Tuning a helical minibinder against a DUF2147 domain

A surface made of strands and loops poses an awkward chemical problem for a helix. It mixes greasy side chains, charged groups and exposed backbone, and a binder has to cover the first without leaving the others buried and short of partners. The target here was a DUF2147 domain-containing protein from unclassified Candidatus Rokubacteria, of which the sequence shown may be just one domain. The binder was a 94-residue miniprotein.

Target sequence: MSMIGASLVVLLGLTAGSAQQPTVDGTWEGTWATGGSRGGLVLRLTQSGERVWGTYDVDGGPAGTLRGLLVKGTLKDDDLTLAGHGRTLFEGRVRGETIVGSYRATKTFKEFYVRRR

Starting binder: SEEDEEIEEEMRYIVNELKKIFGSKQAESLYLLAKHRSNSALEAAENFLNYLKDALDILEWMGGGGRLRKAIKRLKRLIERLRAWLERIRRRRQ

In silico complex, binder last:
Amino acid sequence: MSMIGASLVVLLGLTAGSAQQPTVDGTWEGTWATGGSRGGLVLRLTQSGERVWGTYDVDGGPAGTLRGLLVKGTLKDDDLTLAGHGRTLFEGRVRGETIVGSYRATKTFKEFYVRRR
Amino acid sequence: SEEDEEIEEEMRYIVNELKKIFGSKQAESLYLLAKHRSNSALEAAENFLNYLKDALDILEWMGGGGRLRKAIKRLKRLIERLRAWLERIRRRRQ
Repeated sequence: MSMIGASLVVLLGLTAGSAQQPTVDGTWEGTWATGGSRGGLVLRLTQSGERVWGTYDVDGGPAGTLRGLLVKGTLKDDDLTLAGHGRTLFEGRVRGETIVGSYRATKTFKEFYVRRR
Repeated sequence: SEEDEEIEEEMRYIVNELKKIFGSKQAESLYLLAKHRSNSALEAAENFLNYLKDALDILEWMGGGGRLRKAIKRLKRLIERLRAWLERIRRRRQ
């Protein structure tokens, strides 16, 4: 297969696939913020159908650095919901290579923003 | 109190054993979260064990292999024994 032929297949795939379902597989890195505080957030997610699971790391919060905390949940259309330990809840919207939403792990809501690494 | 120190020592021992078994900092993070959300050693231990059970339920939900399932079963039995111990302490304290 020529380099020109392979390039055409990729281009046609992009134009034909404008309505394809988002996938959240992969590592997403970014930040959380609330009030005057902010910190790091990493989501490492695996998806099968509507089921999503994985881990998160969070730093800069009152509990310090937390790593490898498990989450599970769903992706329905672009709406991602992940439940973790102790009523921890992520609710976000997937838009291309970003996920933006809210996260509750303690008493306050935090906004979060992550991008695919 | 001396009993609170015993509770904390037992939870620390469990955290250290989980590091050896699973090779991750997840147990440390769960314990830190439990302590942050708690006002006493007893409450921190209870929350930690609940969070550990939640982690095990997530791992079962993911569908692990035989060795992982065996480790999960053993940990669930340990959690049950420790909860009974903590419940006896709670009842004495009212």

All structures and effects were computed, not measured, with each outcome coming from a comparison of predicted interfaces. The starting binder met the target mainly through its second and third helices. Each round made a substitution in the working design, meaning the best so far, and was judged against it.

Round one tried H36G, and computed binding went down. On the second helix, the binder's H36 had rested against target loop residues P62 and A63, whereas the glycine variant could not be placed with confidence. Glycine offers no ring to cover that loop and also tends to loosen a helix, so either effect may have contributed. The starting design stayed in place.

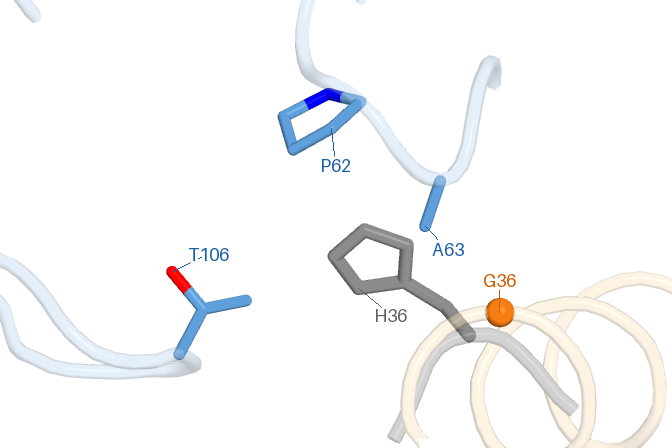
H36G laid onto the earlier pose near target P62, A63 and T106, with the old side chain gray, the new one orange and target residues blue. Each close-up shows one of several predicted models, with close polar atoms joined by dashes; a bond that most other predictions lack is treated as absent in the text.

Y51N, in round two, was predicted to diminish binding sharply. The binder's Y51, on the third helix, had lain against target H85 and G86 and shared a hydrogen bond with H85 that involved backbone. No reliable binding mode emerged with asparagine, which probably lacked the reach and broad aromatic face needed there. Tyrosine was kept.

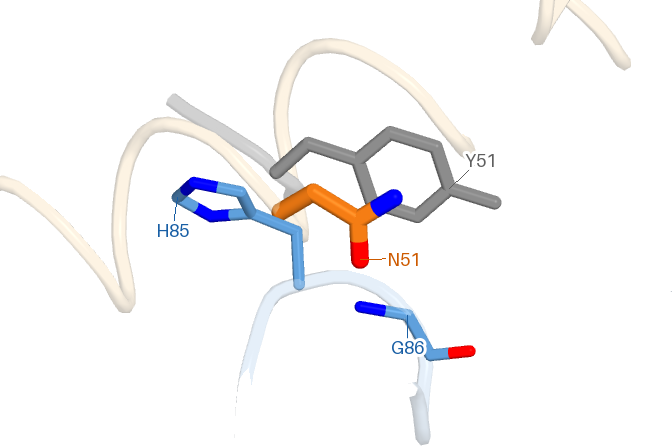
Y51N superposed on the earlier pose, beside target H85 and G86.

Round three introduced D54G, which far outperformed the starting design in silico. The binder's D54, also on the third helix, had only grazed target H85 and G86, and glycine grazed just H85. Elsewhere, the binder's D57 gained a salt bridge with target K72. One plausible reading is that a poorly partnered carboxylate had been costly at the interface, and removing it let the helix settle with D57 beside the lysine. D54G entered the working design.

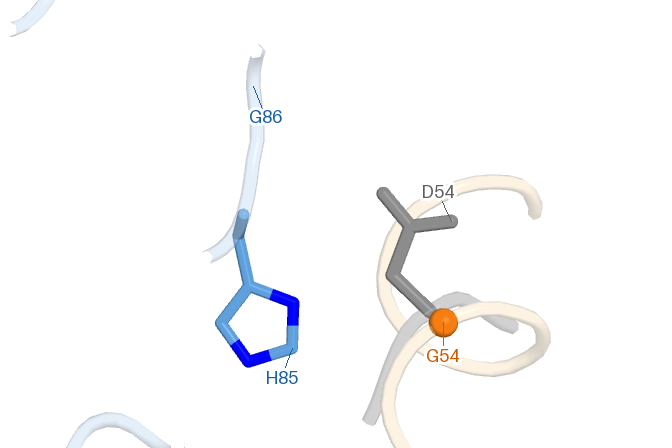
D54G with target H85 and G86.

With Q26A in round four, predicted affinity was much lower. The binder's Q26, on the second helix, had covered target G68, and the alanine variant had no dependable pose. A strand glycine leaves a shallow space for a partner to fill, and alanine was presumably too short to fill it. The substitution was dropped.

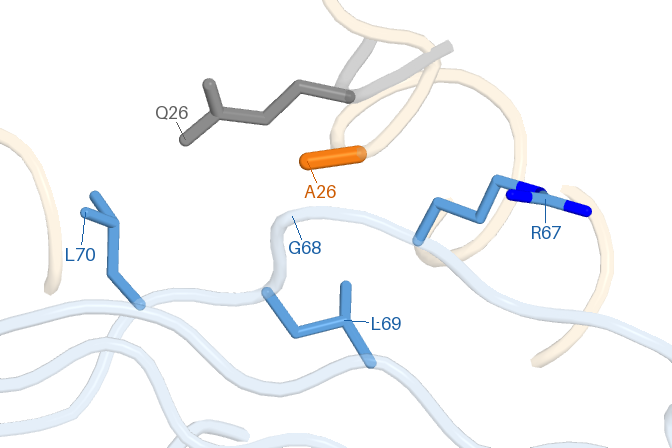
Q26A placed on the earlier pose, next to target R67, G68, L69 and L70.

Round five tested L33K, and computed binding fell steeply. The binder's L33, further along the second helix, had made only light contact with target L66, L69 and H85, yet with lysine the position of the binder became uncertain. The likely cost was bringing a charge into a largely nonpolar spot, where it would give up water and get little in return. Leucine remained.

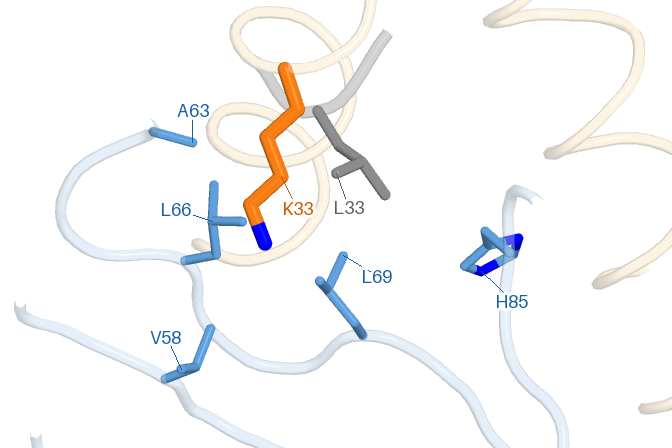
L33K overlaid on the earlier pose among target V58, A63, L66, L69 and H85.

R37A was predicted to be very harmful in round six. From the second helix, the binder's R37 had hydrogen bonded to the backbone of target H85, G86 and A105 and to T88, while also leaning on G86 and A105. The alanine variant gave no trustworthy pose. Arginine's long side chain ends in several hydrogen bond donors, well suited to exposed loop carbonyls, and a methyl group can supply none of this. The working design was unchanged.

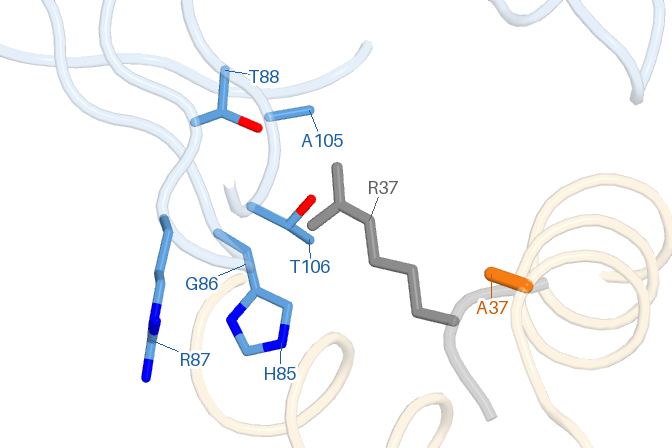
R37A with target H85, G86, R87, T88, A105 and T106.

In round seven, W61F raised predicted affinity. At the end of the third helix, the binder's W61 had nestled against target R51, W53 and K72, with a hydrogen bond to R51 involving backbone. Phenylalanine preserved all of these, so the contacts did not explain the gain. The smaller ring may simply have fitted more comfortably between the target's tryptophan and the nonpolar stems of its basic residues. The working design now carried D54G+W61F.

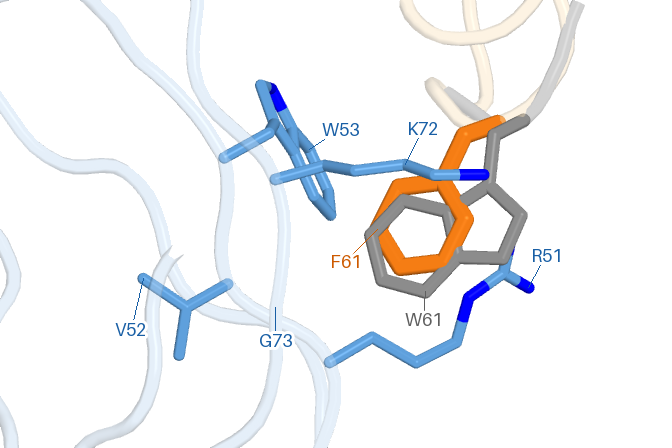
W61F with target R51, V52, W53, K72 and G73.

Round eight made G54D, and the variant underperformed badly in silico. Like the glycine it replaced, the restored aspartate only brushed target H85. The binder's R37 gained contact with target A105, but the salt bridge between binder D57 and target K72 disappeared. This mirrored round three and supported the inference that position 54 acted through the seating of its neighbours. Glycine stayed.

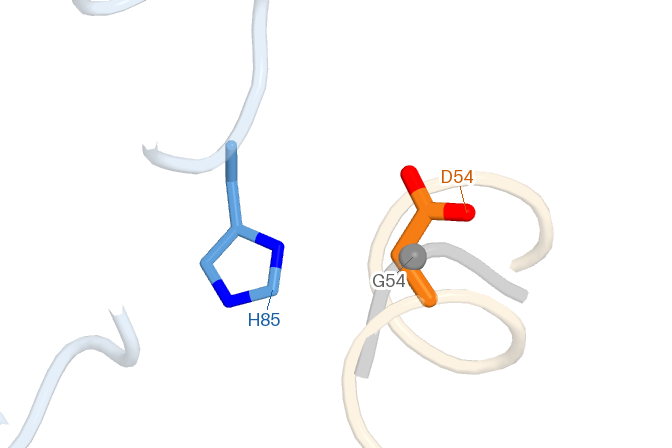
G54D beside target H85.

L68I, in round nine, was predicted to be harmless, leaving binding about the same. This binder position lay on the fourth helix, and neither leucine nor isoleucine kept a steady contact with the target. Exchanging similar hydrophobic residues away from the interface would be expected to matter little. It was not carried forward.

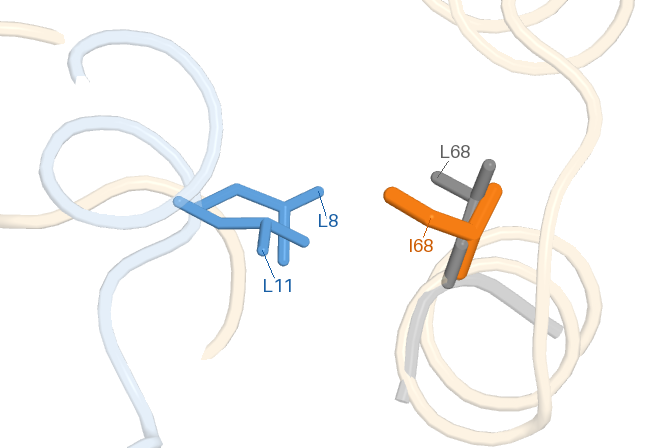
L68I with the old binder laid onto the new pose, and target L8 and L11 drawn.

Computed binding dropped heavily with S29K in round ten. The binder's S29, on the second helix, had sat against target L66 and R67 and hydrogen bonded to the backbone of R67. With lysine, no convincing arrangement was found. Serine suits a close approach to a strand, while lysine probably crowded the gap and brought positive charge near the target's arginine. Serine was retained.

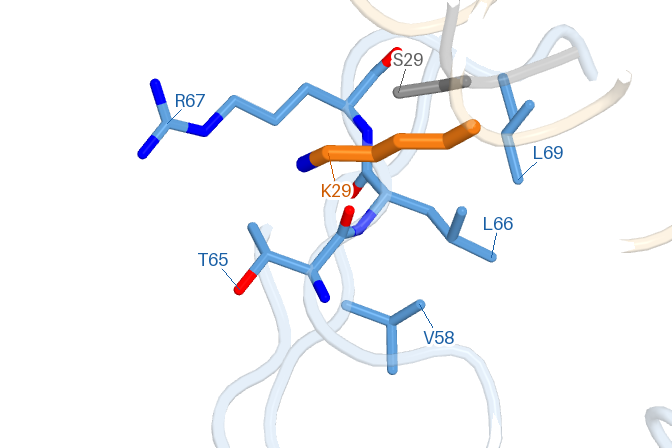
S29K mapped onto the earlier pose near target V58, T65, L66, R67 and L69.

Round eleven tried R37V, for which predicted affinity was far lower. The binder's arginine had been bonding to target T88 and the backbone of H85, G86 and A105, and the valine variant could not be docked reliably. Extra hydrophobic bulk did not rescue what alanine had lost, consistent with a need for reach and hydrogen bond donors. R37 stayed.

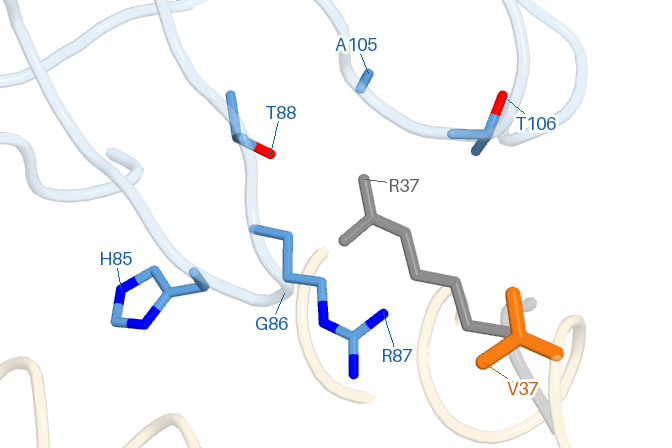
R37V set onto the earlier pose, with target H85, G86, R87, T88, A105 and T106.

Q26Y left computed binding essentially level in round twelve. Where the binder's glutamine had covered target G68, tyrosine lay against L69, L70 and H85 and hydrogen bonded to H85. Binder S29 and L30 both gained contact with target L69, while binder R37 lost its hydrogen bond to target T88. Gains and losses may have cancelled. Together with Q26A, this suggested that the position needed a sizeable side chain, though not necessarily glutamine. The working design kept Q26.

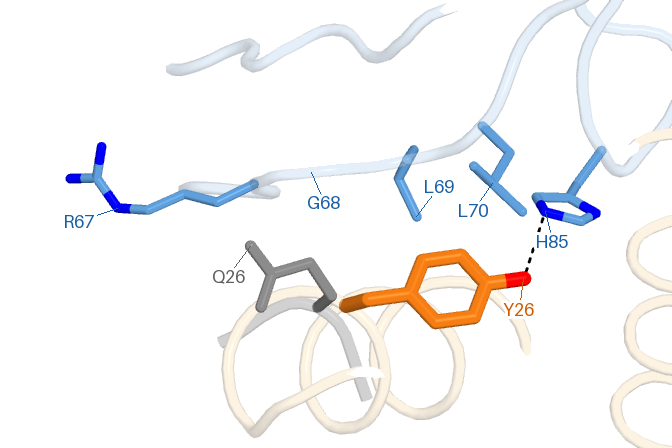
Q26Y with target R67, G68, L69, L70 and H85.

In round thirteen, L33Q was predicted to diminish binding greatly. Glutamine skimmed target L66, L69 and H85, as leucine had, along with Y56 and T88, but the binder's neighbouring L32 lost its contact with target L66. Since a neutral amide fared poorly just as lysine had, polarity seemed a likelier problem than charge alone. The substitution was set aside.

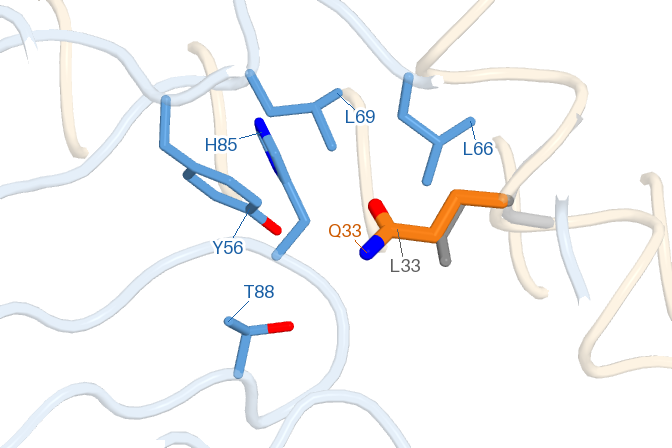
L33Q with the old binder laid onto the new pose, near target Y56, L66, L69, H85 and T88.

Round fourteen brought R37S, which fell far short of the working design in silico. In place of the binder arginine's hydrogen bonds to the target's loops and T88, there was no credible pose. Serine can donate a hydrogen bond, but it was probably much too short to span the same partners. Arginine was again kept.

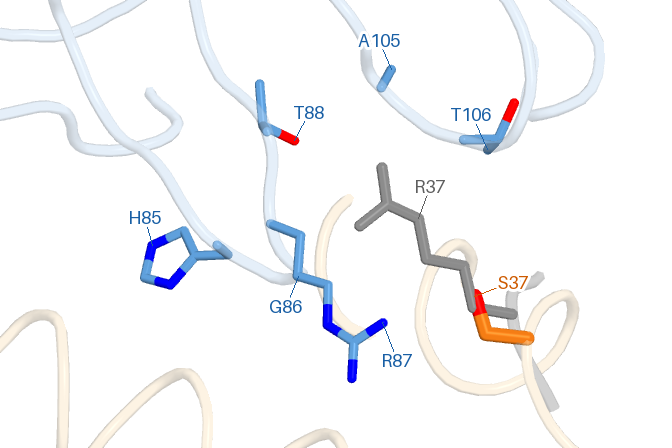
R37S laid over the earlier pose, with target H85, G86, R87, T88, A105 and T106.

With L33I in round fifteen, predicted affinity was lower. Isoleucine pressed more firmly on target L66 and H85 than leucine had, but the backbone hydrogen bond between binder Y51 and target H85 was lost. The penalty was milder than with lysine or glutamine, suggesting that nonpolar character helped, while branching close to the backbone may have disturbed the fit around H85. L33 stayed.

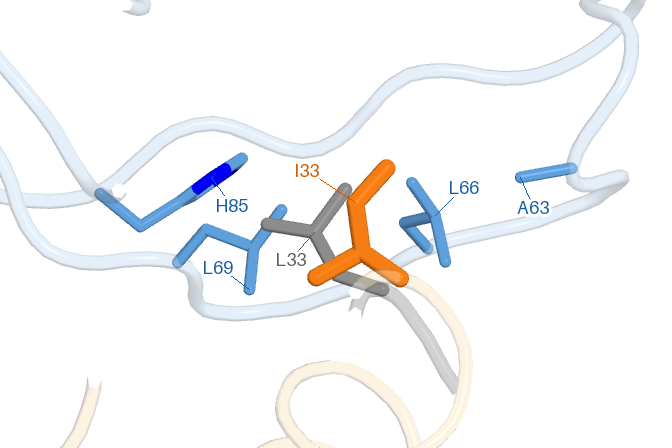
L33I with target A63, L66, L69 and H85.

Round sixteen tested F61L, and computed binding went down by a wide margin. The binder's F61 had engaged target R51, W53 and K72. With leucine the binder shifted, position 61 met target T31 and Y113 instead, and the salt bridge from binder D57 to target K72 was lost. As both tryptophan and phenylalanine had held the original site, a flat aromatic ring appeared to matter there. Phenylalanine was kept.

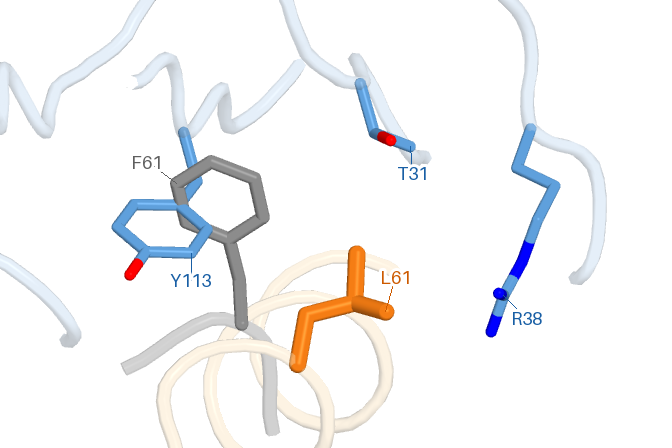
F61L with the old binder laid onto the new pose, and target T31, R38 and Y113 drawn.

The best design overall was D54G+W61F, which had a confidently modelled interface and far outperformed the start in silico.

Final binder: SEEDEEIEEEMRYIVNELKKIFGSKQAESLYLLAKHRSNSALEAAENFLNYLKGALDILEFMGGGGRLRKAIKRLKRLIERLRAWLERIRRRRQ

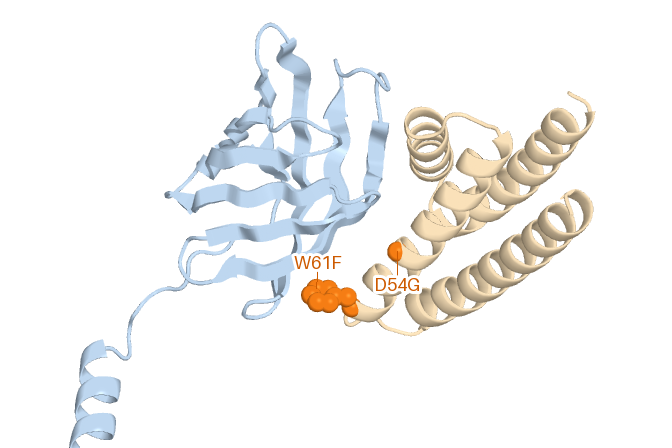
The whole final complex, with the target pale blue, the binder pale orange and side chains that differ from the start as orange spheres.

On the binder's second helix, the predictions favored a sizeable residue at 26, either glutamine or tyrosine, a small serine at 29 against the backbone of target R67, leucine at 33 near target L66 and L69, and histidine at 36 over target P62 and A63. They strongly favored arginine at 37, reaching the target backbone at H85, G86 and A105.

On the third helix, they favored tyrosine at 51 against target H85 and G86, glycine at 54 with D57 paired to target K72, and an aromatic ring at 61, preferably phenylalanine, among target R51, W53 and K72. Binder L30, L32, I58 and M62 added nonpolar contact in the model but were never varied. The changes to avoid, by these predictions, were shortening the side chains at 26, 36, 37 or 51, lysine at 29, polar or beta-branched residues at 33, aspartate at 54 and leucine at 61.